# A Minibinder for Diaminopropionate Ammonia-Lyase

## The target and its site

Diaminopropionate ammonia-lyase is an enzyme that breaks down the amino acid 2,3-diaminopropionate. The version here comes from Alphaproteobacteria, and the sequence may be one domain of the whole protein.

Target sequence: MAAAATAAEVEGWTLLSDSSWPGYMDLPYRVMEGYVQLAQEVSTQIDTPPTHILLQAGVGGFAAAIAAHARRVWGATPTIVVVEPTAAPALIESIRAGALVETTGPTSAMGRLDCKTPSMIALQGLARDADLFVTISEQDAQMAVERLAGHGIATSPSGAAGLTALLANAELVPPTAQVLAFLTEGAQDD

The site centers on a target strand, L132 to T135, with T79 on another strand. On one side lies a helix carrying I92, E93, I95 and R96. Elsewhere around the strand are A127 to D131 and a patch formed by A168, N169, E171 and L172. The surface is therefore mixed: greasy side chains, exposed backbone, and charges of both signs.

The binder is a 64-residue minibinder.

Starting binder sequence: MKKKLKDVIEEVKDEIDDAIIDILYGLLSDDEEAEAEIDEERNLIFVYEEGSDTPTDVLKYTKK

Its strand 3 pairs with the target strand, through T56 to T135, V58 to F133 and K60 to D131. Its helix 2 covers the N169 patch, and its strand 2 and nearby loops meet R96.

Every structure and verdict below is a prediction model's view of the interface, not a laboratory result. Each candidate is compared with the parent sequence, the best design so far, and its edits are carried forward only if it is predicted to bind better.

## The R96 corner

The first candidate combines R42N, in a loop, with F46K, on strand 2. It is predicted to bind far worse, so the parent sequence stays as it is. In the parent, R42's side chain hydrogen-bonds to the backbone of target I95 and R96, while F46 packs against R96. The candidate has no reliable modelled placement, so its new contacts cannot be read. One plausible reason is charge: K46 would bring a second positive group toward R96.

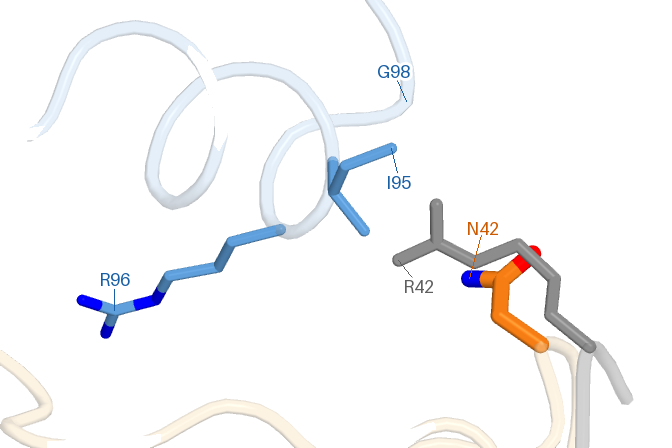
R42N, with the old side chain in gray, the new one in orange, and target residues I95, R96 and G98 in blue. These views use one predicted model apiece and draw its polar contacts as dashes; the description keeps to bonds found in a majority of the models.

The next candidate pairs F46K with T54E, a loop edit. Together they are expected to hurt binding badly, and neither is kept. T54 only grazes target E93 and R96 in the parent, whereas F46 rests on R96. Again no trustworthy pose emerges. A glutamate at 54 may sit poorly beside E93, since both are negative, but the pair cannot be split into separate effects.

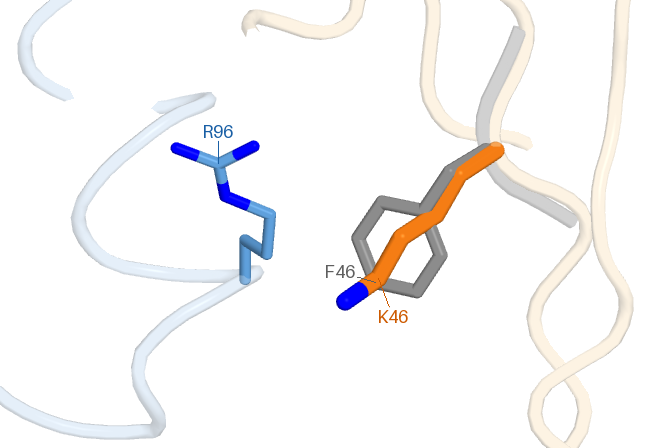
F46K laid onto the earlier design's pose, beside target R96.

## Helix 2 and the N169 patch

Here the edits are I23K and D30F, both on helix 2. The candidate is predicted to bind worse, and the parent sequence is unchanged. I23 packs on target L132, and K23 still does. D30 packs on N169, but F30 only brushes A168. Several contacts appear elsewhere: binder S29 hydrogen-bonds to E171, T54 to E93, and F46 packs on I95. Binder D57, however, no longer packs on V134. A likely cost is placing lysine's charge against greasy L132.

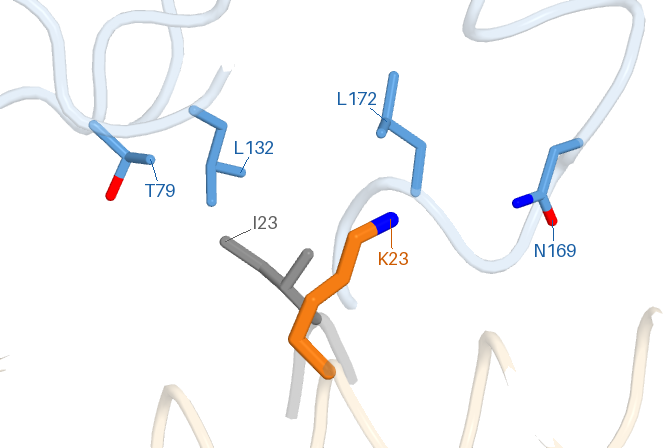
I23K, with target residues T79, L132, N169 and L172.

## Helix 2 and the end of strand 3

G26S on helix 2 is now joined by K60E on strand 3. This candidate is predicted to bind far worse and is set aside. G26 offers a backbone hydrogen bond to target N169. K60 does two jobs: its side chain hydrogen-bonds to the backbone of A127 and R128, and its own backbone pairs with D131. With no dependable pose for the candidate, the fate of these contacts is unknown. Reversing the charge at 60, close to target D131, is a reasonable suspect.

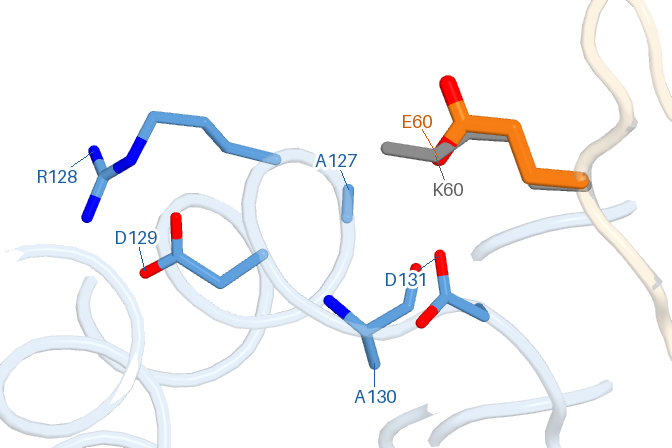
K60E, with target residues A127, R128, D129, A130 and D131.

K60E returns with a different partner, D53N, in a loop. Binding is again expected to suffer greatly, and the parent sequence remains. This time the contacts can be read. N53 keeps the backbone hydrogen bond to target R96 that D53 makes. E60 keeps its backbone pairing with D131 but loses the side-chain bonds to A127 and R128, and its negative charge now lies near D131's. That repulsion probably contributes. Binder D30 also loses its packing on N169, while T54 gains packing and a hydrogen bond on E93.

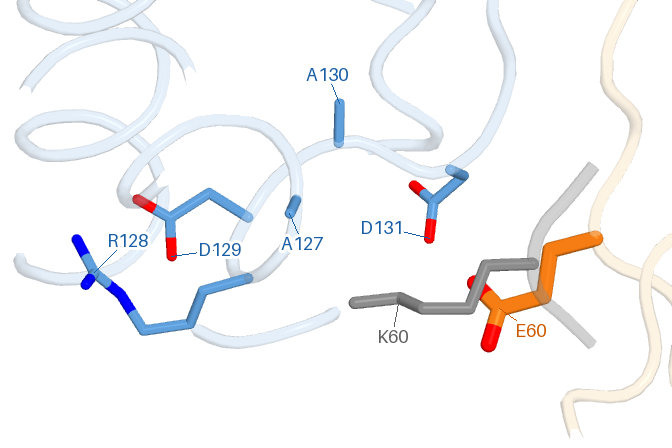
K60E as modelled alongside D53N, near target A127, R128, D129, A130 and D131.

## The side chains of strand 3

D57E and L59Q both fall on strand 3. Their candidate is predicted to bind worse, so neither edit is adopted. E57 still packs on target V134, as D57 does. Q59 keeps L59's packing on L132 and adds a hydrogen bond to the backbone of D131, and binder K60 gains one to the backbone of A130. Against these gains, I23 on helix 2 lets go of L132. The longer side chain at 57 may disturb its surroundings, though L59Q could equally be responsible.

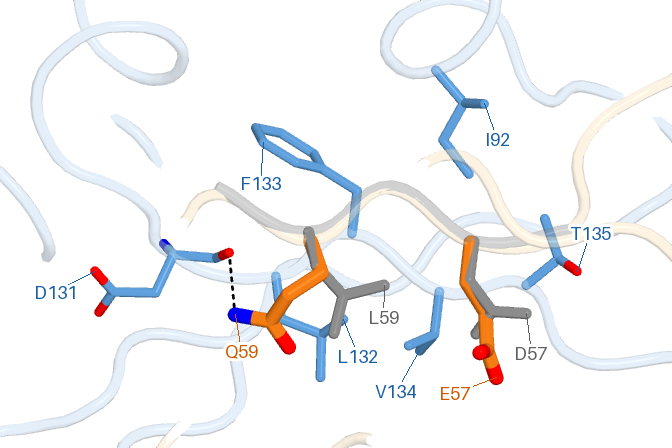
D57E and L59Q, facing target I92, D131, L132, F133, V134 and T135.

## Around I92 and R96

The edits F46R, on strand 2, and P55M, in the loop before strand 3, are tried together. The result is predicted to bind far worse, and the parent sequence holds. F46 packs on target R96, and P55 packs on both I92 and R96. The model gives no reliable placement for the pair. Arginine at 46 would set like charge against R96, which offers one possible explanation; the part played by methionine at 55 remains open.

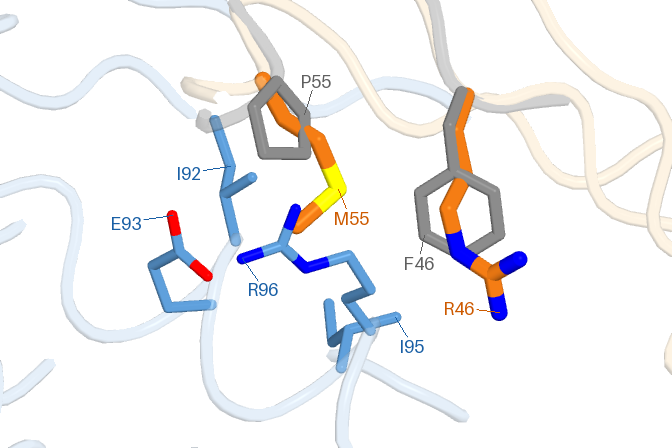
F46R and P55M laid onto the earlier design's pose, with target I92, E93, I95 and R96.

Another candidate carries P55Y and V58W, the second on strand 3. It too is expected to bind far worse, and nothing is carried forward. P55 touches I92 and R96, while V58 packs on I92 and F133 and pairs with F133 through its backbone. No dependable pose is found with the new residues. Both are much bulkier than those they replace, so crowding is a fair inference, without showing which one matters more.

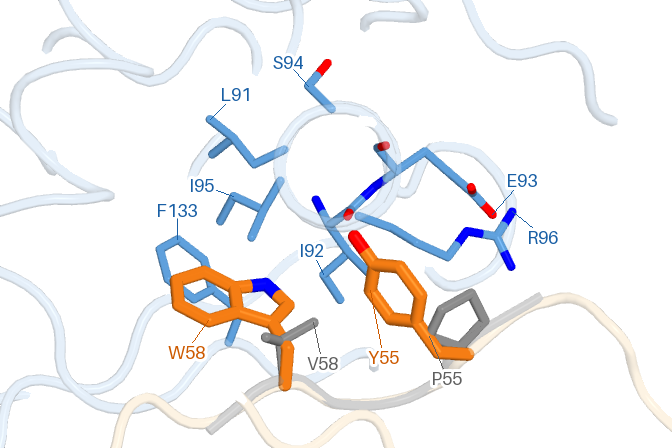
P55Y and V58W laid onto the earlier design's pose, with target L91, I92, E93, S94, I95, R96 and F133.

## Residues 54 and 56

T54S, in the loop, and T56V, on strand 3, come next. Together they are predicted to bind better, and both enter the parent sequence. Residue 54 only skims target E93 and R96, before and after. Residue 56 keeps both its backbone pairing and its additional backbone hydrogen bond with T135. These contacts do not explain the gain. Valine is less polar than threonine at nearly the same size, but whether that matters here, or whether serine contributes, is not resolved.

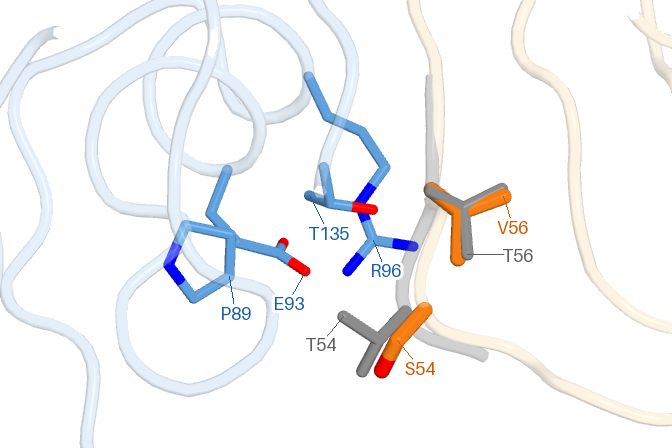
T54S and T56V, with target P89, E93, R96 and T135.

## Strand 3 beside helix 2

With S54 and V56 now in the parent, the edits S54T and D57Y are made. The candidate is predicted to bind far worse, so serine stays at 54 and aspartate at 57. T54 gains a hydrogen bond to target E93, and Y57 keeps the packing on V134 while adding a hydrogen bond to N169. Yet I23 loses L132, D30 loses N169, and V56 loses one of its backbone hydrogen bonds to T135. Tyrosine's bulk may push neighbors out of place.

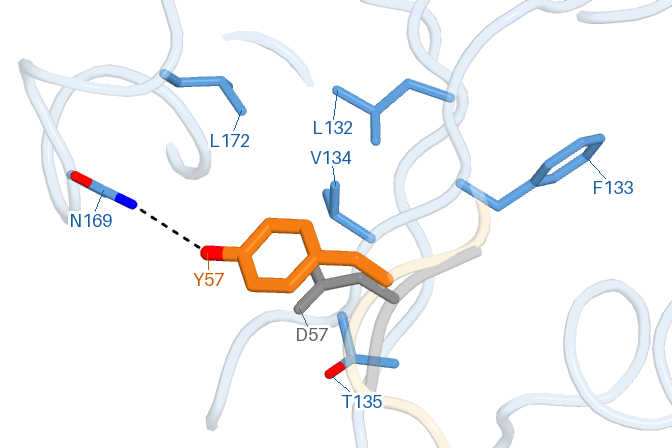
D57Y, with target L132, F133, V134, T135, N169 and L172.

D57Y appears again, now with K60S. This combination is also expected to hurt binding severely, and the parent sequence is retained. Y57 packs on target L132 and V134. S60 keeps its backbone pairing with D131 and packs on it, but no longer reaches the backbone of A127 and R128. The losses of I23 on L132 and of one V56 bond to T135 recur. Serine is shorter than lysine and uncharged, which may explain part of the drop.

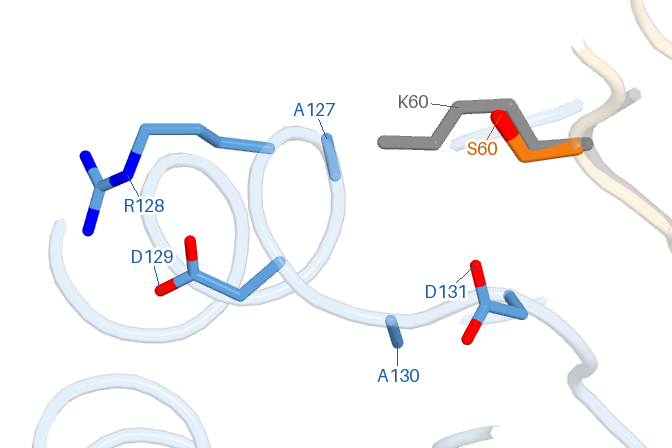
K60S, with target A127, R128, D129, A130 and D131.

A further candidate has V56I and K60N. It is predicted to bind worse, and both positions revert. I56 preserves every backbone hydrogen bond to target T135. N60 keeps the backbone pairing with D131, packs on that residue, and still hydrogen-bonds to the backbone of A127, but not R128. The change at 60 is the visible one: asparagine is shorter than lysine and lacks its positive charge. Any effect of isoleucine remains hidden.

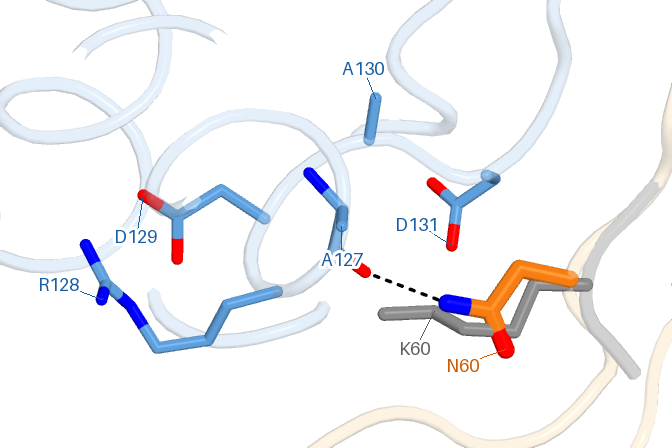
K60N, near target A127, R128, D129, A130 and D131.

## Helix 2 and the neighboring loops

S29D on helix 2 is combined with D53E in the loop. Binding is expected to be far worse, and the parent sequence does not change. S29 lies lightly against target N169 and E171; D29 places a negative charge close to negative E171, a probable source of repulsion. E53 keeps the backbone hydrogen bond to R96. Elsewhere, S54 gains a hydrogen bond to E93, while D30 loses its packing on N169.

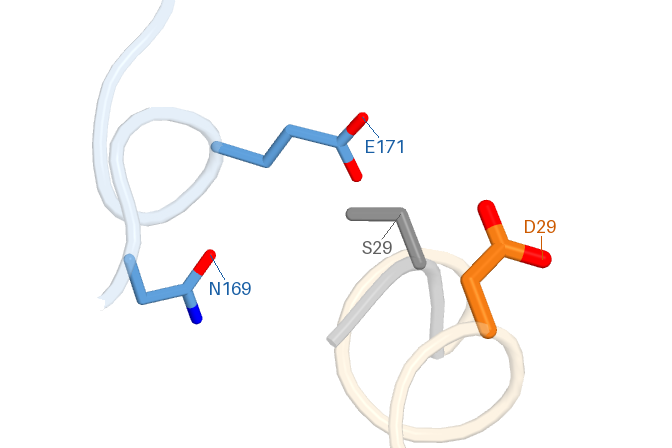
S29D, with target N169 and E171.

D30Q, on helix 2, and P55V, in the loop, form the next pair. The candidate is predicted to bind far worse, leaving D30 and P55 in place. Q30 packs on target N169 as D30 does, and adds a hydrogen bond to it. V55 still packs on I92 and R96 but gives up E93. Such a small loss hardly accounts for so large a drop, so the contacts leave this result mostly unexplained.

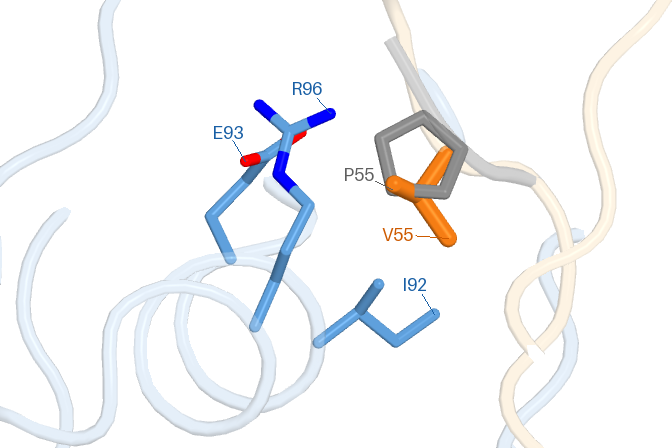
P55V, with target I92, E93 and R96.

L27M on helix 2 is tested with D53F in the loop. Together they are predicted to bind far worse, and neither is taken up. L27 grazes target N169 and L172, whereas M27 grazes L132. F53 loses the backbone hydrogen bond to R96. There are gains too: D30 exchanges packing on N169 for a hydrogen bond, F46 packs on I95, and Y48 hydrogen-bonds to R96. The missing bond at 53 may matter, but the pair does not isolate it.

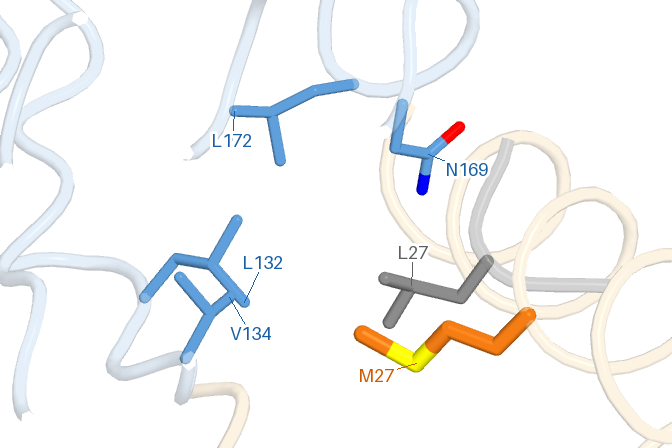
L27M, with target L132, V134, N169 and L172.

## Strand 3 against the target strand

Two strand 3 edits, V56F and V58I, make up this candidate. It is expected to bind far worse, so both valines remain. F56 loses both backbone hydrogen bonds to target T135 and merely grazes the residues nearby. I58 keeps its pairing with F133, and its packing extends to I95 as well as I92 and F133. S54 gains a hydrogen bond to E93, while D30 leaves N169. Phenylalanine's size probably disturbs the strand pairing at 56.

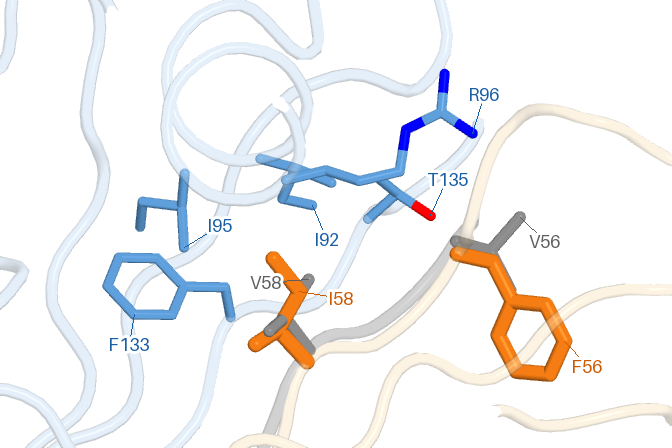
V56F and V58I, with target I92, I95, R96, F133 and T135.

E15Q, in a loop away from the interface, is paired with L59A on strand 3. The candidate is predicted to bind better, and both edits join the parent sequence. Residue 15 has no steady contact with the target before or after. L59 packs on target L132, while A59 only grazes L132 and D131. Meanwhile I23 gains packing on L172. The smaller side chain may leave helix 2 more room, but that is an inference, and E15Q could also contribute.

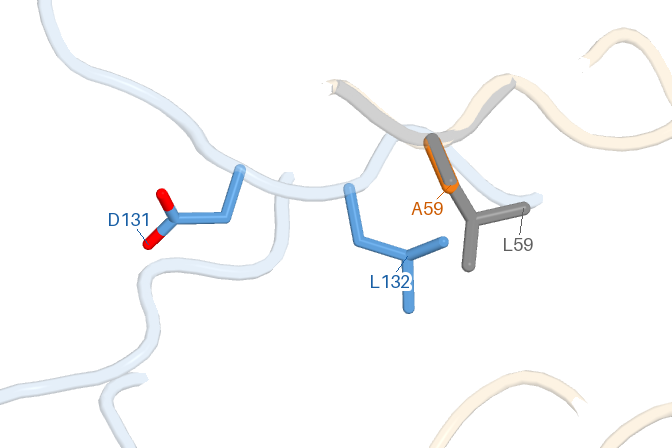
L59A, with target D131 and L132.

This last parent sequence is the best design overall. It differs from the starting binder by E15Q, T54S, T56V and L59A, and is predicted to bind far better than it.

Final binder sequence: MKKKLKDVIEEVKDQIDDAIIDILYGLLSDDEEAEAEIDEERNLIFVYEEGSDSPVDVAKYTKK

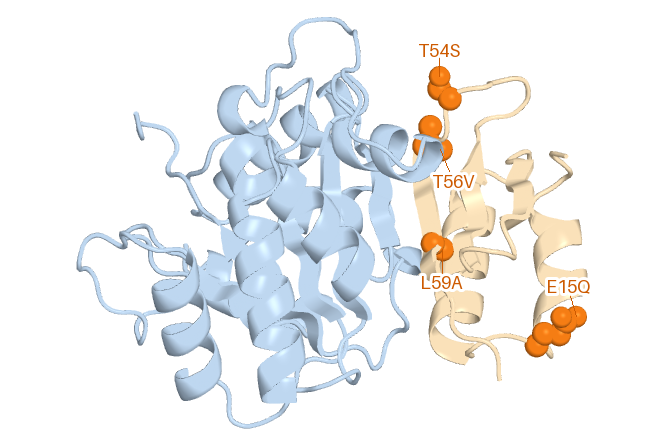
The whole final complex, with the target in pale blue, the binder in pale orange, and the side chains that differ from the start as orange spheres.

## What this target wants from a binder

The predictions favor a strand that pairs cleanly with target residues D131 to T135. Binder positions 56, 58 and 60 carry that pairing. Valine serves well at 56 and 58; larger residues there appear only in candidates predicted to bind worse, though always alongside another edit. At 60 the evidence is more consistent: glutamate, serine and asparagine all accompany losses. A long, positive lysine, able to reach the backbone of A127 and R128 near D131, is favored.

Around R96, the predictions favor an aromatic side chain at 46 over a positive one, proline at 55, and R42 reaching the backbone of I95 and R96. Aspartate at 53 is also favored, although two replacements keep its backbone bond and still fall within losing pairs.

On helix 2, a greasy residue at 23 suits L132 and L172, while G26 and D30 meet N169. Extra negative charge near E171 is best avoided. At 57, aspartate is preferred to the larger residues tried, and at 59 a small alanine is compatible with the best prediction. The broader lesson is that added contacts do not guarantee a better predicted binder: several losing candidates gain hydrogen bonds, while the final step gives up packing at the edited position. Because the edits come in pairs, each of these preferences is a lead to test singly, not a settled rule.